# Nanobody variants against the enamine deaminase RidA

The starting design is a nanobody (VHH) that sits across a loop and neighbouring helices of the enamine deaminase RidA from Pseudomonadota. All structures and binding outcomes here are computed rather than measured.

Target sequence: MTDIKRFDTDLRMSQAVVHAQTVYLAGQCGTAHAPIDVQTREALAKVDHHLAAVGSDKTWLLTVTIWLVSIVDYDAVNTVWDAWMPPGAAPARSCGEVQIGGDGYDIEIICTAALP

Starting binder: EVQLLESGGGEVQPGGSLRLSCAASGFILSENRVSWYRQAPGKQREWVSTISDAGRLAYAESVKGRFTISRDNAKNTLYLQMSSLRAEDTAVYYCAKEGIVRTPTGRRIHFYYWGQGTLVTVKP

Structure prediction before any mutation:
């Protein structure tokens, strides 16, 4: 049995958890009340940061769930996403409307990834 | 028709202050999320600050503590109070309103309404 490793842990949560060569990231948000393209870029930058911190990167993504407060933001988010995603590395992605905890957050991005 | 008209730009010394205005017409400013962006020569347009319809404020890290966004609902006007100005603040400043438009295939996408911009120059 492999150990569970926890990264950037406080009393409530860890930003990343690693078990059995799989990385589980906490949901990532941008700056509250910022425009949707800014929130998306910032959330994806946090995904990059947390993956790098555990020795992975976005080419190793397995699943991505995108929560949007409003589906009208879908194309704007995809514009940012498509620019960020390396060719051939697209994960199993889902996107849907969700009331996100915390005022002013319009997107939350939830990822799992493999360790190289 | 949505229109945004920026004014108040000019030359200023480092450490100085300047107040930008954005007169809005064709929509009610206090019912919309509205933002300031800027574009320095040779750089991509970058976000500066936003005020939400509920009056919540957000700032880019590079301007936090130095810039203040506000609005006057009676005048339908957005403001950016800039202080402690630095050379890297030199840019054309734009106000922006987000909107939704339909593509020819019927998809809804984000669209930005932009003003023509106002130039801020912080002297070396």

Numbering is sequential along each chain. The binder's framework residues Y37 and W47 rest on target P35, with W47 also covering A34 and V38. From CDR1, R33 hydrogen-bonds to the target's A34 backbone and pairs with D106. From CDR2, R56 and A58 meet target H33, and R56 pairs with D103. CDR3 reaches target P35, I36, D37, V72 and D75.

Each variant is made from, and compared with, the best design so far, called the incumbent.

## 1. R to N at position 33

Under this replacement, predicted affinity moves sharply downward. Asparagine is shorter and neutral, so it probably cannot reproduce arginine's links to target A34 and D106. The variant has no reliable pose to confirm this.

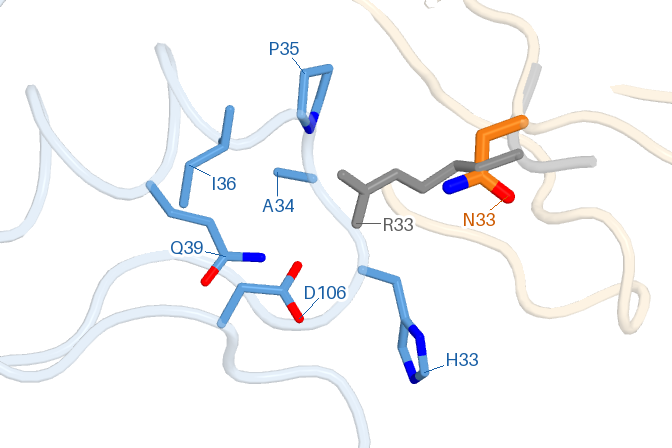
R to N at position 33 near target A34 and D106, with the old side chain gray, the new one orange and target residues blue. Throughout, dashed lines are the polar contacts of just the one model drawn; only those that persist from model to model count as bonds in the text.

## 2. R to Y at position 33, R to H at position 107

Once these replacements are introduced, the modelled interaction weakens greatly. The arginines form salt bridges with target D106 and D75 respectively, which tyrosine and a mostly neutral histidine are unlikely to maintain. No dependable complex emerges, and the two effects cannot be separated.

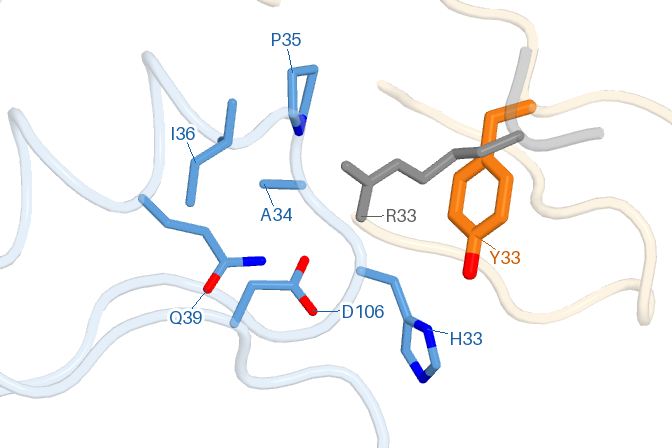
R to Y at position 33, near target A34 and D106.

## 3. R to M at position 33, I to A at position 100

This pair is predicted to bind far more loosely than the incumbent. Methionine lacks the charged tip that engages target A34 and D106, while alanine offers target V72 less surface than isoleucine. Either loss may contribute to the uncertain placement.

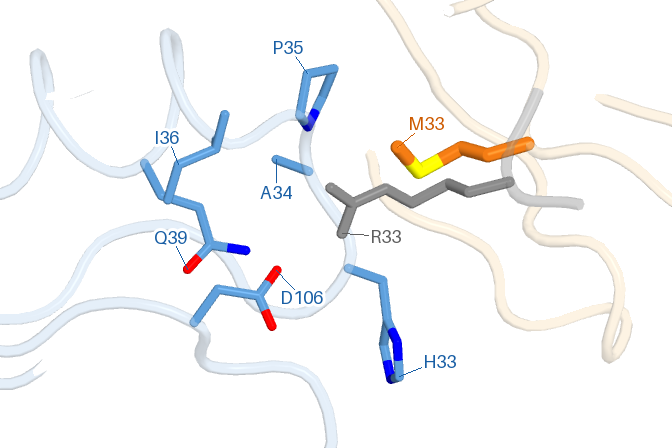
R to M at position 33, near target A34 and D106.

## 4. H to Y at position 110

This variant gains predicted affinity and becomes the incumbent. In CDR3, histidine lies against target I36, whereas tyrosine also reaches D37 and A76, plausibly helping through broader coverage.

Contacts shift elsewhere too. Binder R33 trades its hydrogen bond and salt bridge for contact with target P35, and binder T50 joins it there. Binder A58 picks up target A34, while binder I100 leaves target V72.

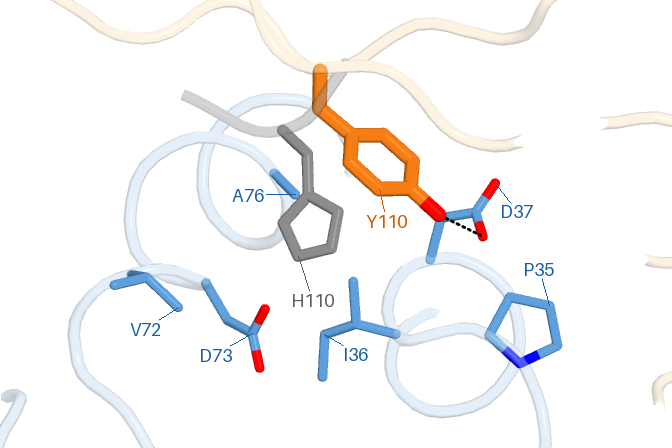
H to Y at position 110, near target I36, D37 and A76.

## 5. E to W at position 98

After this replacement, computed affinity is much lower. The CDR3 glutamate only grazes target P35, so lost contact explains little. Tryptophan may be too bulky here, though the variant has no trustworthy pose.

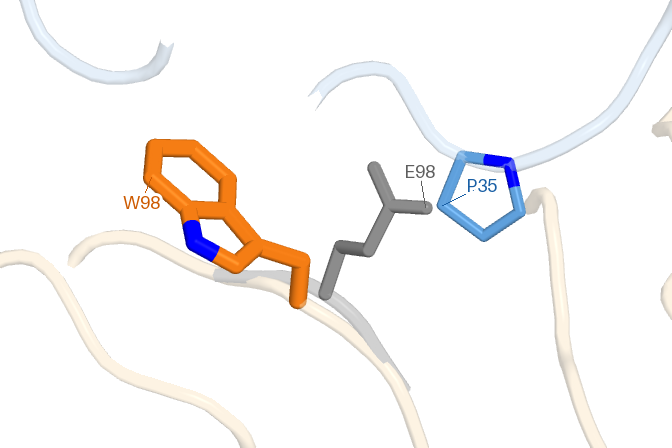
E to W at position 98, overlaid on the earlier pose beside target P35.

## 6. R to Y at position 56

Under this replacement, predicted affinity falls steeply. Arginine lies along target H33 and forms a salt bridge with D103. Tyrosine could supply packing but no positive charge, which may explain why the binder is no longer reliably placed.

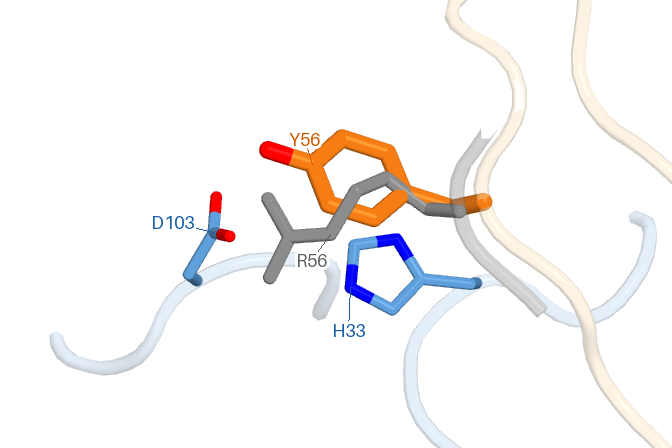
R to Y at position 56, near target H33 and D103.

## 7. S to D at position 35, R to L at position 107

Once both are introduced, the modelled interaction weakens severely and the pose becomes uncertain. In the incumbent, binder S35 and R107 only brush target P35 and D75 respectively. Adding an acid and removing a base may suit this acidic surface poorly.

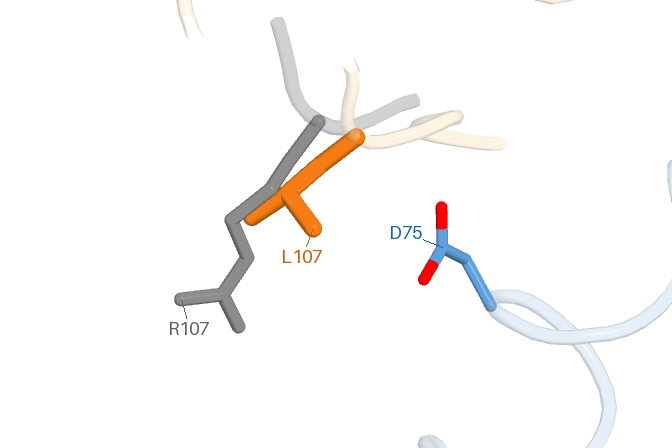
R to L at position 107, overlaid on the earlier pose beside target D75.

## 8. T to Y at position 50

This variant is expected to bind far more loosely than the incumbent. The compact CDR2 threonine sits against target P35. A tyrosine ring probably crowds that spot, although no reliable structure shows it.

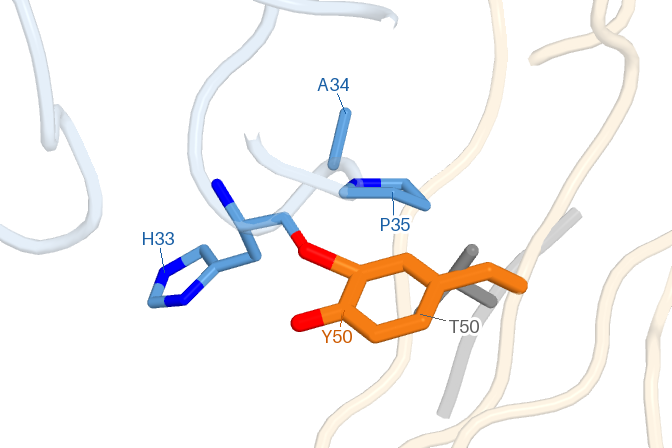
T to Y at position 50, near target H33, A34 and P35.

## 9. S to E at position 35

This variant loses much of its predicted affinity and has no settled pose. Serine makes only marginal contact with target P35. Glutamate may force a larger, charged group against a proline that cannot compensate for burying it.

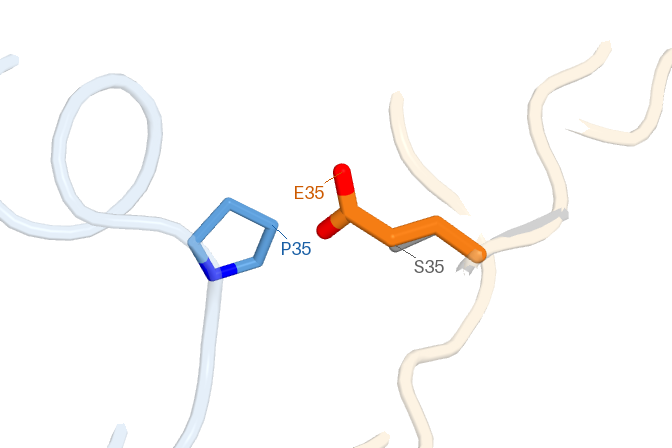
S to E at position 35, overlaid on the earlier pose beside target P35.

## 10. T to R at position 50, R to N at position 107

After these replacements, computed affinity is far lower, with no convincing placement. A long, charged side chain replaces the threonine on target P35, and asparagine replaces an arginine lightly touching target D75. Crowding at position 50 would fit variant 8, but neither replacement is isolated here.

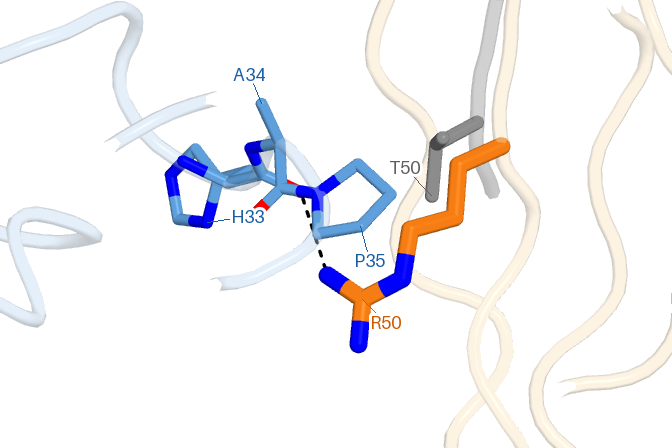
T to R at position 50, near target H33, A34 and P35.

## 11. R to K at position 56, E to T at position 98

Under this pair, predicted affinity moves downward. Lysine keeps the charge but lacks the flat guanidinium group that may suit target H33 and D103. Threonine alters a glancing contact with target P35. The pose is uncertain, and either replacement could be responsible.

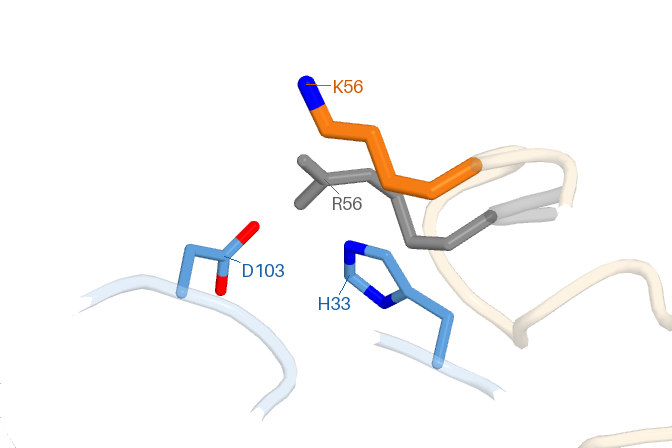
R to K at position 56, near target H33 and D103.

## 12. R to Y at position 108

Once tyrosine is introduced, the modelled interaction strengthens, and the replacement is carried forward. Both residues lie against target V72 and hydrogen-bond through their backbone to D75. The ring may suit the nonpolar valine better, or the benefit may be indirect: binder Y110 gains a hydrogen bond to target D73, although binder A58 loses target A34.

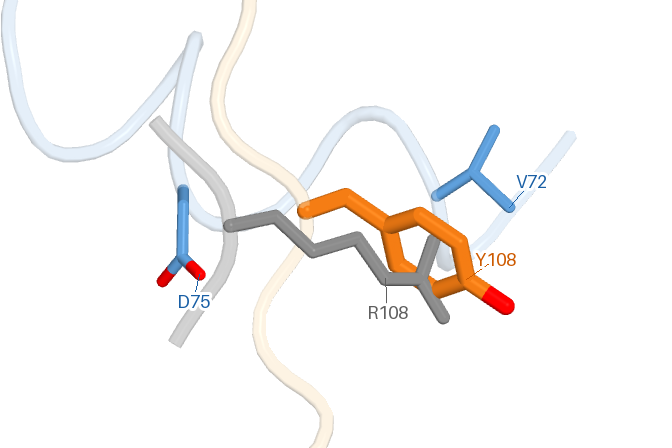
R to Y at position 108, near target V72 and D75.

## 13. R to W at position 33, A to V at position 58

This pair is predicted to bind much more loosely than the incumbent. Binder R33 rests on target P35, and binder A58 on target H33. Both replacements add bulk against this loop and may crowd it, but no dependable pose tells them apart.

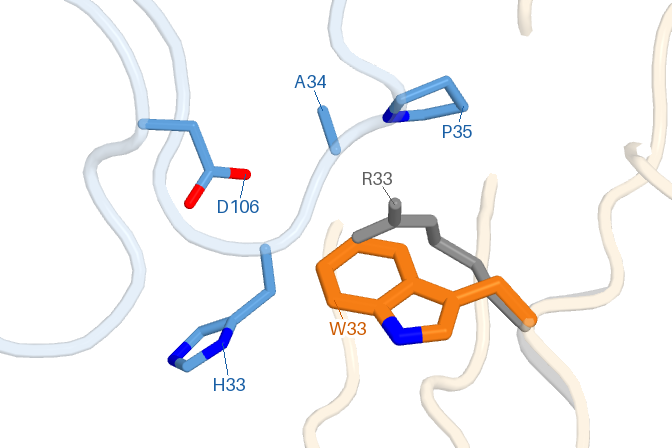
R to W at position 33, overlaid on the earlier pose near target H33, A34, P35 and D106.

## 14. Y to H at position 110

This variant gains predicted affinity and becomes the incumbent. Histidine keeps the hydrogen bond to target D73 and the contact with A76, while its other packing shifts from I36 and D73 to V72. This reverses variant 4, but with Y108 now present, suggesting that the preferred ring depends on its CDR3 neighbours.

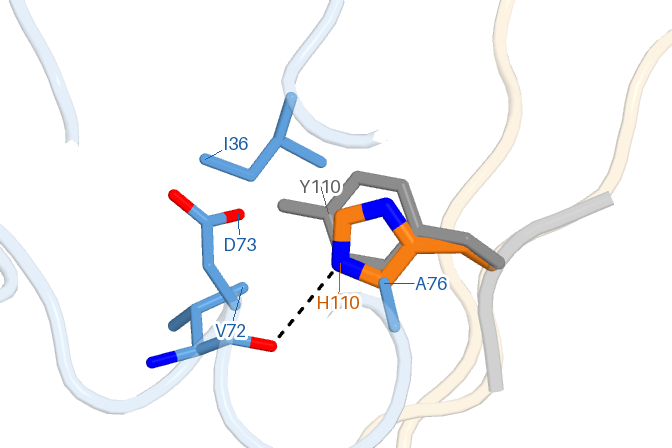
Y to H at position 110, near target I36, V72, D73 and A76.

## 15. R to S at position 107

After this replacement, computed affinity is lower. In this incumbent, arginine forms a salt bridge with target D75, which the short, neutral serine scarcely reaches. Losing that charge pair is the likely cost.

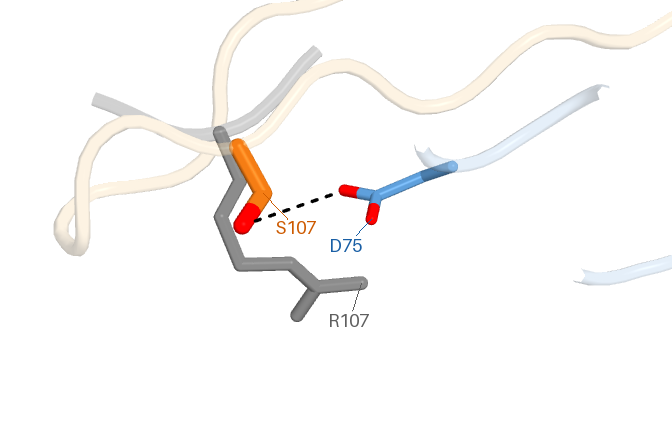
R to S at position 107, near target D75.

## 16. S to T at position 52, Y to R at position 112

Under these replacements, predicted affinity moves upward, and both are kept. Threonine meets target H33, where serine has no consistent contact. Arginine exchanges tyrosine's hydrogen bond and packing with target D37 for a salt bridge.

Binder R33 also gains hydrogen bonds to the target backbone at H33 and A34, and binder H110 reaches target I36. Binder T50 and I100 lose their contacts with target P35 and V72 respectively. Either replacement, or both, could supply the gain.

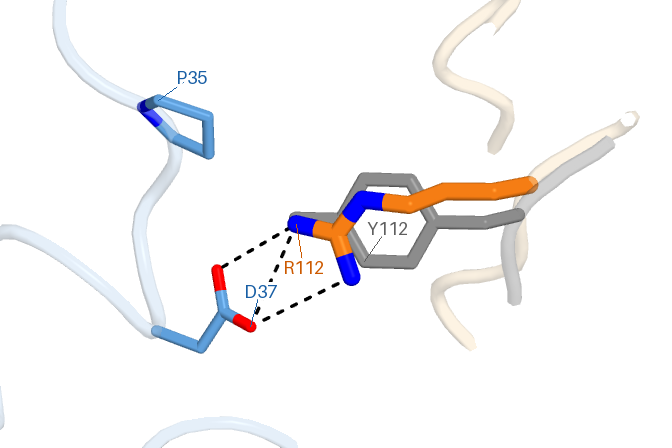
Y to R at position 112, near target P35 and D37.

## 17. H to F at position 110

Once phenylalanine is introduced, the modelled interaction weakens. Packing against target I36 and A76 survives, but the hydrogen bonds to D73 and the V72 backbone disappear. Histidine and tyrosine can both hydrogen-bond, so a polar group on the ring appears to matter.

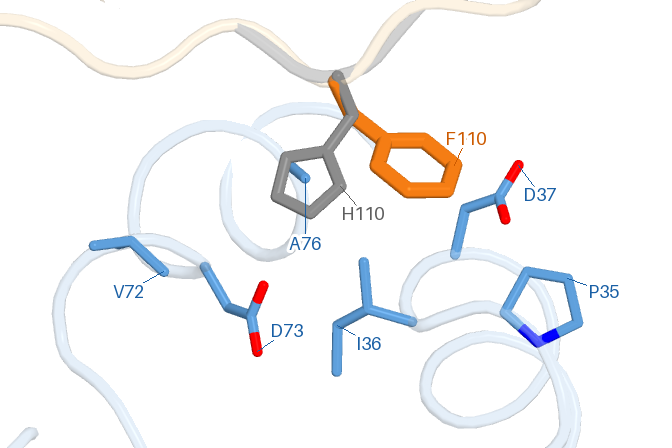
H to F at position 110, near target I36, V72, D73 and A76.

## 18. Y to I at position 108

This variant is expected to bind more loosely than the incumbent. Isoleucine still touches target V72, but binder H110 loses its hydrogen bond to that residue's backbone. Tyrosine may position CDR3 better than either isoleucine or arginine.

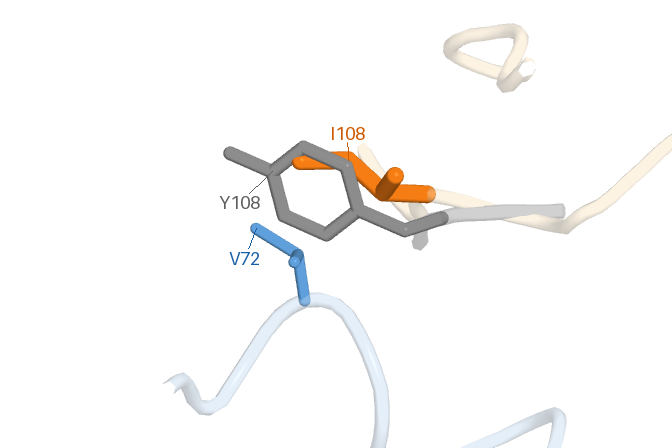
Y to I at position 108, near target V72.

## The best design and what the target favours

Variant 16 is the best overall, with a confidently modelled interface and far better predicted binding than the start. It carries S to T at position 52, R to Y at position 108 and Y to R at position 112.

Final binder: EVQLLESGGGEVQPGGSLRLSCAASGFILSENRVSWYRQAPGKQREWVSTITDAGRLAYAESVKGRFTISRDNAKNTLYLQMSSLRAEDTAVYYCAKEGIVRTPTGRYIHFRYWGQGTLVTVKP

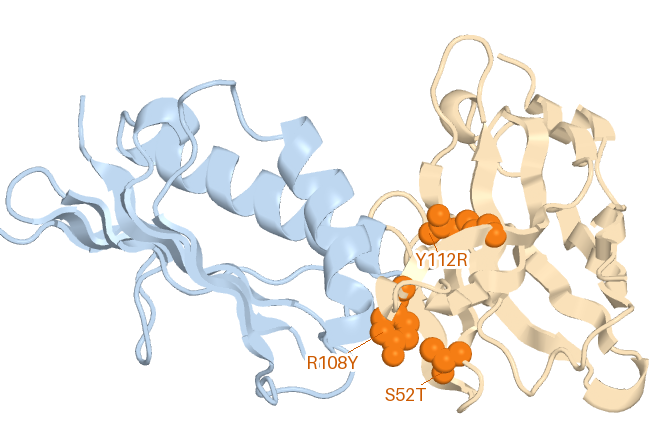
The final complex, with the target pale blue, the binder pale orange and side chains that differ from the start as orange spheres.

The predictions favour arginines at binder positions 56, 107 and 112, facing target D103, D75 and D37, although R112 is tested only alongside T52. They also favour arginine at position 33, where it hydrogen-bonds to the target's loop backbone. Binder W47, T52, A58 and E98 complete the packing around that loop.

Against the target's helices, the preferred combination is tyrosine at position 108 on V72 and histidine at position 110, whose ring packs against I36 and A76 while hydrogen-bonding to D73 and the V72 backbone.

The predictions disfavour removing the arginines at positions 33, 56 and 107, placing an acid at 35, or adding bulk at 50 or 98 near target P35. Purely nonpolar replacements, isoleucine at 108 or phenylalanine at 110, also fare worse even though their packing is preserved.